# Recognition of a wheat replication protein A domain by a nanobody

The target is a Triticum protein containing the first OB fold domain of the replication protein A 70 kDa DNA-binding subunit B/D.

Target sequence: MNFHRVQMEHIYHNCWIIQARVMWKAHIKENGMGNLYLQCILLDRHGTKMEAIAYNSQAIRFNSVLETGRTYDFNRVGFNPTEMPDGHFWYLAMDFVTTLSSTTEVRCRCNK

Starting nanobody (VHH): EVQLVESGGGLVRAGGSLRLSCAASLRSSSLVIFVMGWFRQDPGKEREFVAAINLRRGKTSYPDSVKGRFTISKDNARNAVYLQMNNLKPEDTAVYYCAVVVYPPGNPEWYHYWGQGTQVTVSS

The two are predicted to dock like this:
Amino acid sequence: MNFHRVQMEHIYHNCWIIQARVMWKAHIKENGMGNLYLQCILLDRHGTKMEAIAYNSQAIRFNSVLETGRTYDFNRVGFNPTEMPDGHFWYLAMDFVTTLSSTTEVRCRCNK
Amino acid sequence: EVQLVESGGGLVRAGGSLRLSCAASLRSSSLVIFVMGWFRQDPGKEREFVAAINLRRGKTSYPDSVKGRFTISKDNARNAVYLQMNNLKPEDTAVYYCAVVVYPPGNPEWYHYWGQGTQVTVSS
Repeated sequence: MNFHRVQMEHIYHNCWIIQARVMWKAHIKENGMGNLYLQCILLDRHGTKMEAIAYNSQAIRFNSVLETGRTYDFNRVGFNPTEMPDGHFWYLAMDFVTTLSSTTEVRCRCNK
Repeated sequence: EVQLVESGGGLVRAGGSLRLSCAASLRSSSLVIFVMGWFRQDPGKEREFVAAINLRRGKTSYPDSVKGRFTISKDNARNAVYLQMNNLKPEDTAVYYCAVVVYPPGNPEWYHYWGQGTQVTVSS
């Protein structure tokens, strides 16, 4: 899946595969509901940026796995609207965010 | 949890019209519906995307196969969407499923809920 092709039809599934470089990774933060979250900026192979988000135990897991500057294959990602009820701040002006869930798997391409 | 109630399916002649309805009931006030839409499925085939609408901004999406013939609309007060299907063709015969994307605040896993389906049959 290329970030520029993401549309509303793609948000109904969490089966998407992307290859992206981690351009920036925020420190884990806590929202007003007491949930931890991790925000990243990803750059796909076609030069399109999108933010990624992970919550709670997934924020901790992906914070330990993902390194800024590294390229990964992400398997089983979702996409969701950037419009969130908690007034969440996004660094990018995008219609969609990449969602990293408990079923999401990553593989570093650093050996290539 | 979300319950979806679909209605408006039936038998119609080619060239005719139908209007499908889908109403969502939320069991929790913390759940927010962001996107509602329709998929369809012929026996032995995979589900095909038909239409979606973002409930907050009203933005719509359609595949080329239905653009110009189908229109999705929303009623936010009722958590409902409608699919107006015009100029129906025999190829539009399928079970039509309402689908929703729900975001509970702070939950990293988005929930997808599907209706039971409503049959649309287009006779030549």

The site includes a helical patch at target Met8 and Ile11, the adjoining Tyr12, a loop spanning Glu83 to Asp86, and strands bearing Tyr55 and Asn80. All structures and binding effects here are computed, not measured. Numbering is sequential along each chain and follows no antibody scheme. Each variant derives from the best design so far, called the reference.

## 1. Val101 to Leu

Val101 in the binder's CDR3 rests against target Ile11 and Tyr12. With Leu here, predicted binding is worse than that of the reference. No reliable pose emerges, so crowding by the longer side chain is only a conjecture.

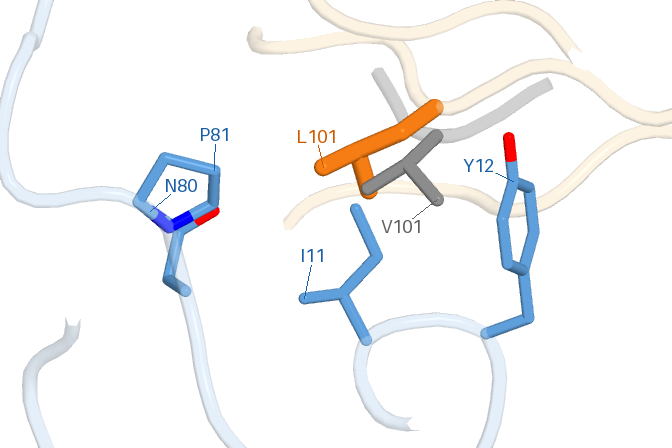
Val101 to Leu near target Ile11 and Tyr12, with the old side chain gray, the new one orange and target residues blue. Dashes in these pictures mark polar contacts in a single prediction; the text follows the consensus of the predictions, so the two can differ.

## 2. Val35 to Ile and Arg57 to Tyr

Val35 in CDR1 touches target Met8, Ile11 and Tyr12, while Arg57 in CDR2 forms a salt bridge with target Glu83. Modelled recognition is poorer in this variant. Its pose is uncertain; added bulk or lost charge could be responsible.

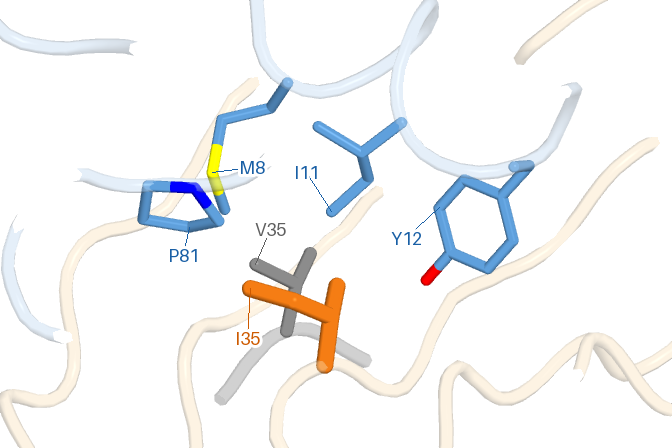
Val35 to Ile beside target Met8, Ile11 and Tyr12.

## 3. Glu109 to Arg and Trp110 to Tyr

In CDR3, Glu109 hydrogen-bonds to target Ser102, and Trp110 lies against target Asn80 and Thr99. The variant is predicted to be the weaker binder. Without a dependable pose, neither the charge reversal nor the smaller ring can be assessed structurally.

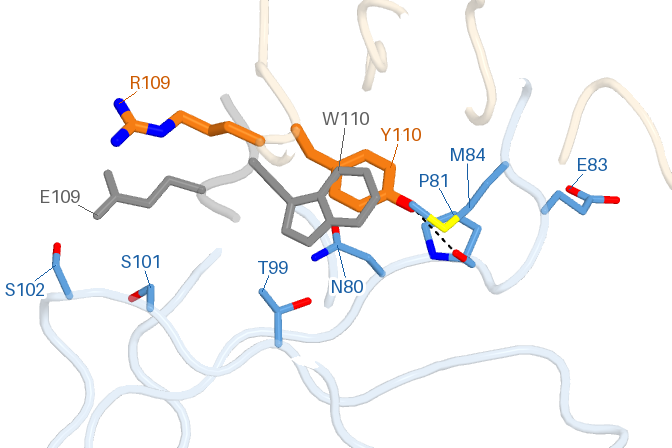
Glu109 to Arg and Trp110 to Tyr near target Asn80, Thr99 and Ser102.

## 4. Phe34 to Leu and Gly106 to Ala

Phe34 in CDR1 covers target Glu83, Met84 and Pro85; the Gly106 backbone in CDR3 hydrogen-bonds to target Asn56. Computed binding is far better, and this variant replaces the starting design as the reference.

Leu34 meets target Pro81, and the Ala106 backbone bonds to target Asn35. Binder Arg56 gains a salt bridge to target Glu83, and Trp110 reaches target Ile53. The loops may settle more closely, though neither mutation can be credited alone.

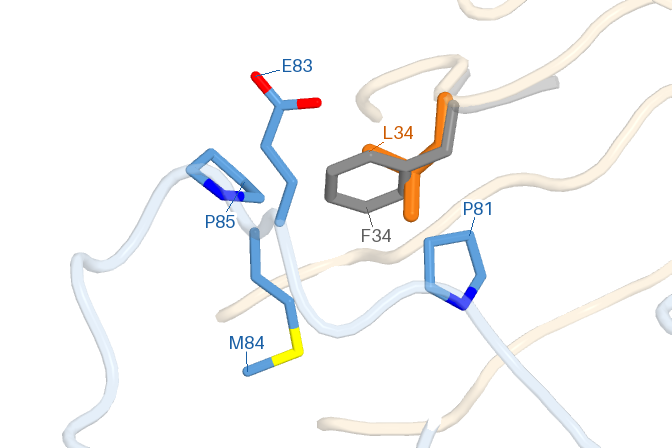
Phe34 to Leu beside target Pro81, Glu83, Met84 and Pro85.

## 5. Val101 to Pro and Pro108 to Ala

In CDR3, Val101 touches target Ile11 and Tyr12, and Pro108 touches target Asn35 and Tyr55. Predicted recognition is poorer. Pro101 keeps the valine's partners, but Ala108 makes no lasting contact, suggesting that the ring at 108 helps seat the loop.

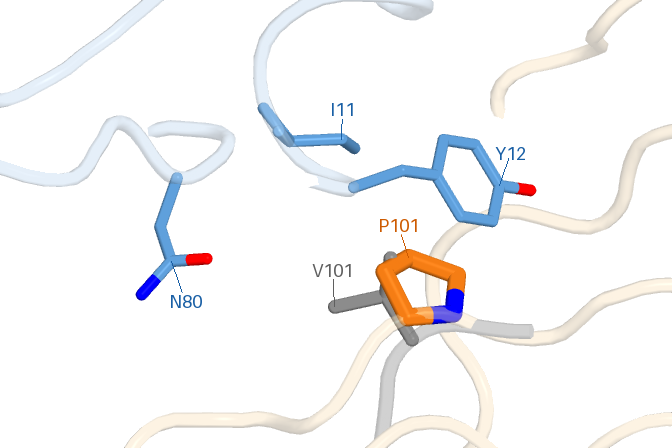
Val101 to Pro near target Ile11, Tyr12 and Asn80.

## 6. Lys59 to Arg

Lys59 in CDR2 only grazes target Met8 and Asp95. The variant is computed to be about as strong as the reference, which stays. Arg59 forms a salt bridge with target Asp95 while Arg56 loses its bridge to target Glu83, perhaps an even exchange.

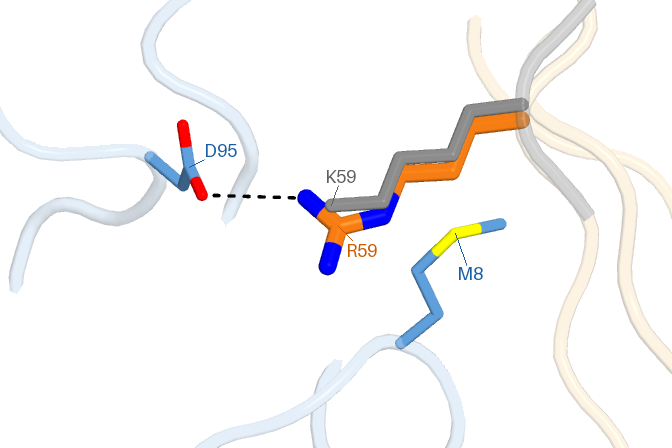
Lys59 to Arg beside target Met8 and Asp95.

## 7. Arg56 to Lys and His112 to Lys

Arg56 in CDR2 pairs with target Glu83. His112 in CDR3 hydrogen-bonds to the backbone of target Ile11 and Tyr12 and touches His13. Predicted binding is better, and both mutations are carried forward.

Lys56 merely brushes target Glu83. Lys112 keeps the bond to target Ile11 and adds one to Asn80, while binder Trp110 bonds to the backbone of target Pro81. Lysine's flexible reach may help it span this part of the site.

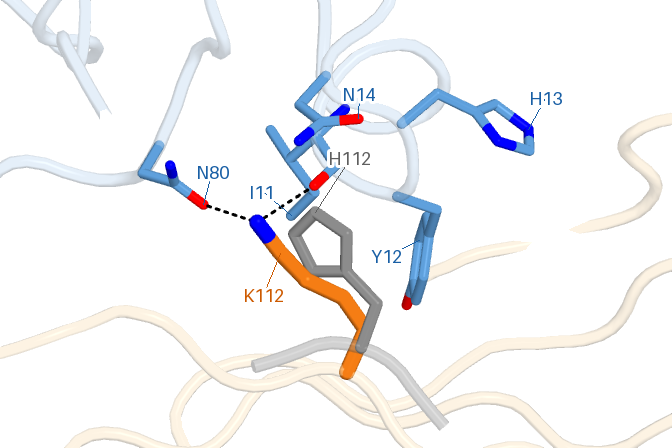
His112 to Lys near target Ile11, Tyr12, His13 and Asn80.

## 8. Ala106 to Gly and Asn107 to Pro

In CDR3, the Ala106 backbone bonds to target Asn35, whereas Asn107 has no stable partner. Modelled recognition is poorer. Neither new residue holds the target, and binder Trp110 leaves target Ile53, possibly because the pair reshapes the loop.

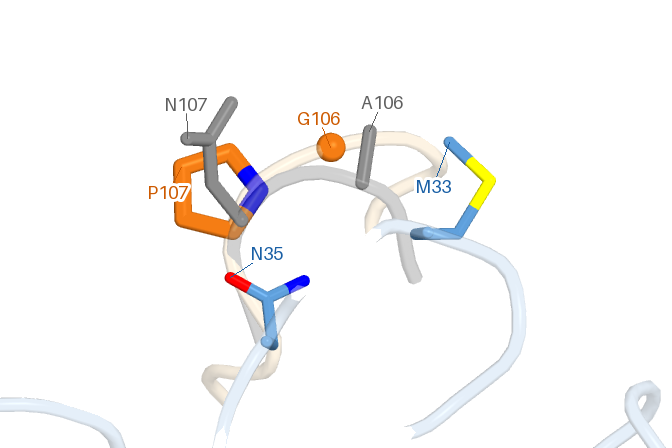
Ala106 to Gly and Asn107 to Pro near target Met33 and Asn35.

## 9. Pro104 to Asp

Pro104 in CDR3 makes no persistent target contact. The variant is predicted to be the stronger binder and becomes the reference. Asp104 also lacks a partner, and binder Tyr103 and Pro105 leave target Pro85, so the contacts do not explain the gain.

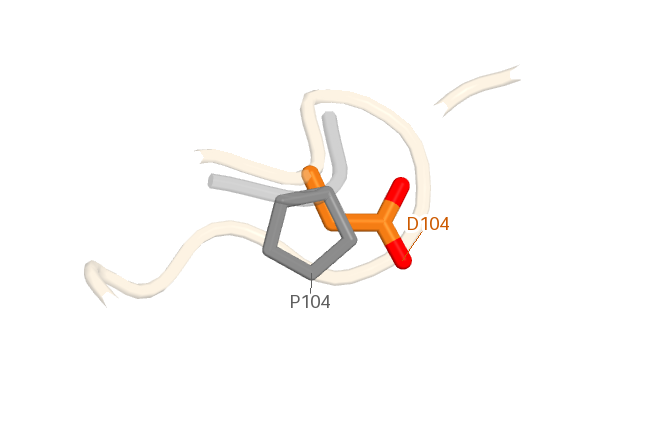
Pro104 to Asp, with no target residue close enough to draw.

## 10. Ala52 to Gly, Arg57 to Ala and Tyr103 to Lys

In CDR2, Ala52 touches target Met8, and Arg57 forms salt bridges with target Glu83 and Asp95. Tyr103 in CDR3 contacts target Tyr55 and Met84. Computed binding is far worse than that of the reference.

Lys103 keeps those partners and adds a salt bridge to target Asp86, but Gly52 and Ala57 scarcely reach the target. The weakened CDR2 contacts probably outweigh the new charge pair.

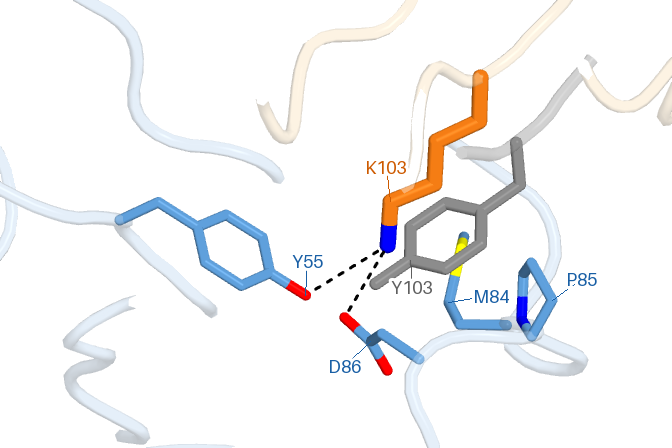
Tyr103 to Lys beside target Tyr55, Met84 and Asp86.

## 11. Tyr111 to Leu and Lys112 to His

In CDR3, Tyr111 has no regular partner, while Lys112 bonds to target Ile11 and Asn80. Predicted recognition is poorer. Leu111 remains unengaged, and His112 keeps the bonds while touching target Tyr12, leaving the decline unexplained.

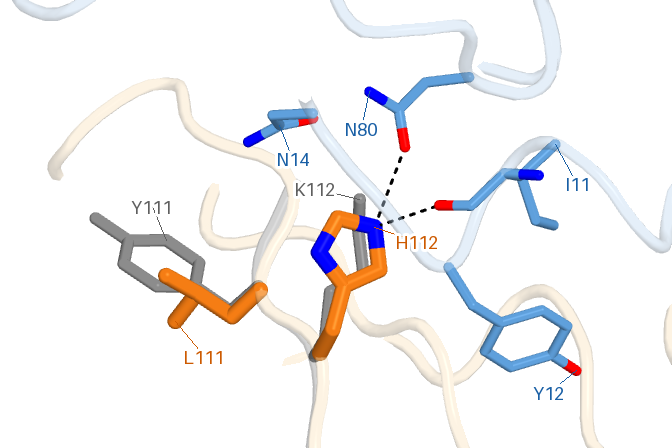
Tyr111 to Leu and Lys112 to His near target Ile11, Tyr12 and Asn80.

## 12. Asn54 to Met, Asn107 to Pro and Tyr111 to Leu

Asn54 in CDR2 hydrogen-bonds to target Glu83; binder Asn107 and Tyr111 lack lasting contacts. The variant is modelled as the stronger binder, and all three mutations enter the reference.

Met54 nestles against target Met8 and Phe96, Pro107 skims target Asn35 and Asn56, and Leu111 stays free. Nonpolar packing may compensate for lost hydrogen bonds, including that from binder Ala106, although Met54 is not tested alone.

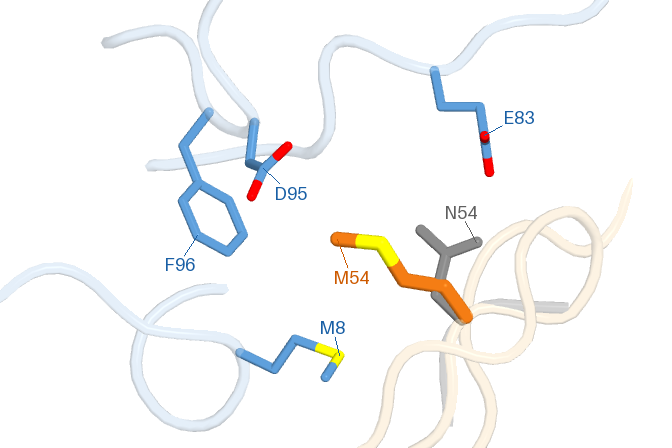
Asn54 to Met near target Met8, Glu83 and Phe96.

## 13. Val35 to Ile and Met36 to Ser

In CDR1, Val35 touches target Ile11, and Met36 grazes target Tyr12. Predicted binding is worse after these mutations. Ile35 additionally reaches target Met8 and Pro81, while Ser36 remains marginal. Crowding or altered support for CDR1 is possible, but the contacts give no clear cause.

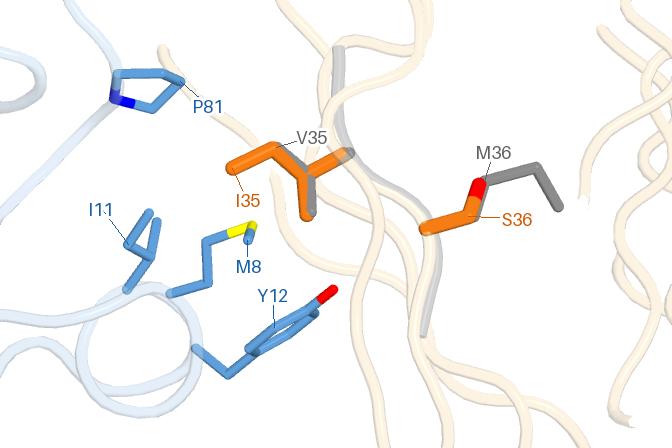
Val35 to Ile and Met36 to Ser beside target Met8, Ile11, Tyr12 and Pro81.

## 14. Thr60 to Met and Trp110 to Leu

Thr60 in CDR2 brushes target Met8. Trp110 in CDR3 sits among target Ile53, Tyr55, Asn80, Met84, Trp90, Val97 and Thr99 and bonds to the Pro81 backbone. Computed recognition is poorer.

Met60 remains peripheral, and Leu110 retains only target Asn80. The likely cost is the missing indole, whose breadth and hydrogen-bond donor leucine cannot supply.

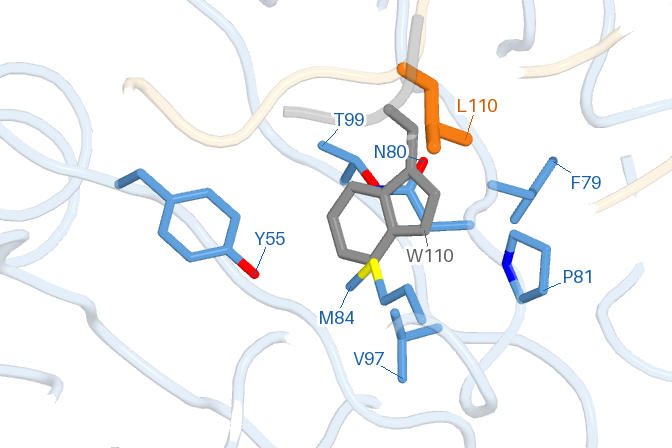
Trp110 to Leu among target Tyr55, Asn80, Pro81, Met84 and Val97.

## 15. Val35 to Trp, Pro108 to Ile and Lys112 to Leu

Binder Val35 touches target Ile11, Pro108 meets target Asn35 and Tyr55, and Lys112 bonds to target Ile11 and Asn80. The variant is predicted to be much the weaker binder.

Ile108 keeps its partners, but Leu112 loses the hydrogen bonds. Trp35 spreads over target Met8, Ile11 and Tyr12, while binder Leu34 leaves target Pro81 and Met54 leaves target Phe96. Excess bulk and lost polarity may both contribute.

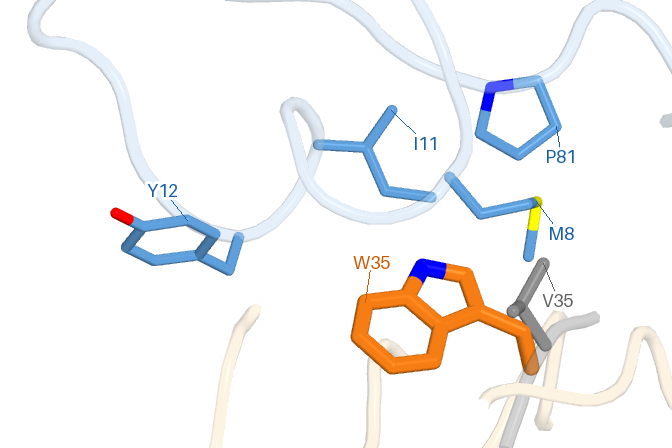
Val35 to Trp beside target Met8, Ile11 and Tyr12.

## 16. Lys56 to Arg, Pro107 to Asn and Lys112 to His

Binder Lys56 rests on target Glu83, Pro107 skims target Asn35 and Asn56, and Lys112 bonds to target Ile11 and Asn80. With these starting residues restored, modelled binding is far worse. Arg56 and His112 preserve the contacts and Asn107 is unengaged, which does little to explain so large a loss.

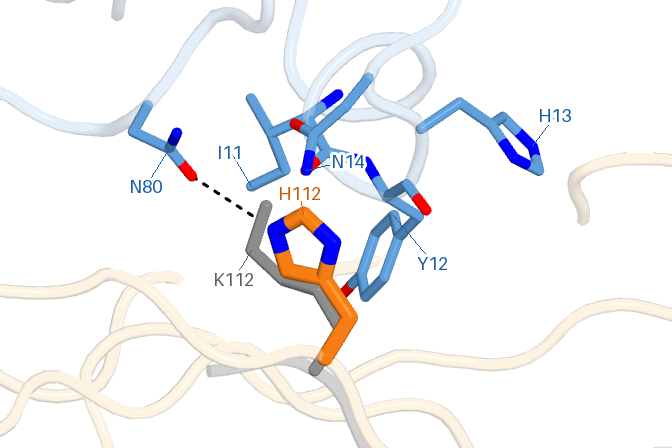
Lys112 to His near target Ile11, Tyr12 and Asn80.

## 17. Val32 to Tyr and Ala52 to Phe

Val32 in CDR1 touches target Pro85, and Ala52 in CDR2 touches target Met8. Predicted recognition is poorer. The rings keep those partners, but binder Met54 loses target Met8, Leu34 loses target Pro81 and Val35 loses target Ile11, suggesting that added bulk displaces neighbours.

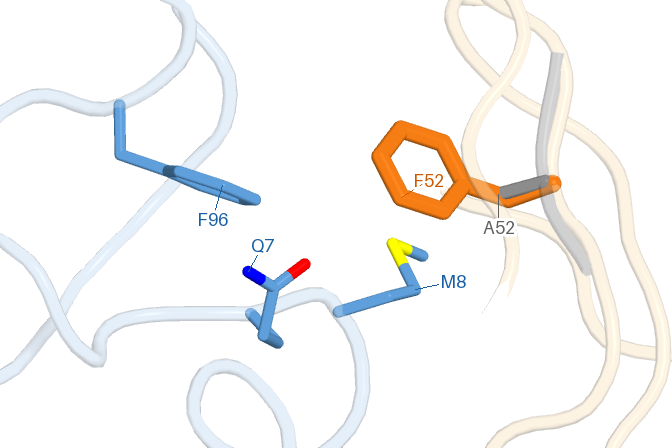
Ala52 to Phe near target Gln7, Met8 and Phe96, with the old binder overlaid on the new pose.

## What the target asks of a binder

The best design is variant 12, predicted to bind far better than the start, with a confidently modelled interface. It carries Phe34 to Leu, Asn54 to Met, Arg56 to Lys, Pro104 to Asp, Gly106 to Ala, Asn107 to Pro, Tyr111 to Leu and His112 to Lys.

Final sequence: EVQLVESGGGLVRAGGSLRLSCAASLRSSSLVILVMGWFRQDPGKEREFVAAIMLKRGKTSYPDSVKGRFTISKDNARNAVYLQMNNLKPEDTAVYYCAVVVYDPAPPEWLKYWGQGTQVTVSS

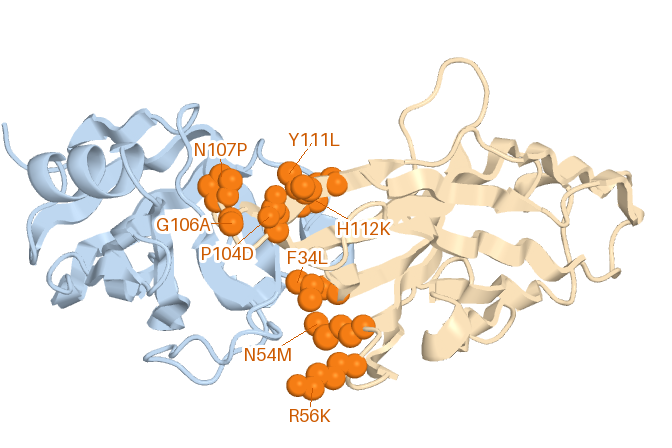
The final complex, with the target pale blue, the binder pale orange and side chains that differ from the start as orange spheres.

The predictions favor modestly sized nonpolar side chains around target Met8, Ile11 and Tyr12: binder Val35, Ala52, Met54 and Val101, with Leu34 nearby on target Pro81. On the target's strands, they favor the broad indole of Trp110 and the compact ring of Pro108. Positive charges at binder 57 and 59 complement target Glu83 and Asp95, and Lys112 links target Ile11 and Asn80. Asp is preferred to Pro at binder 104 despite lacking a steady contact.

Designs are expected to fare worse when they enlarge binder positions 35, 52 or 101, shrink Trp110, remove the charge at 57 or replace Lys112. Because most of these mutations are tested in combination, their individual roles remain inferences.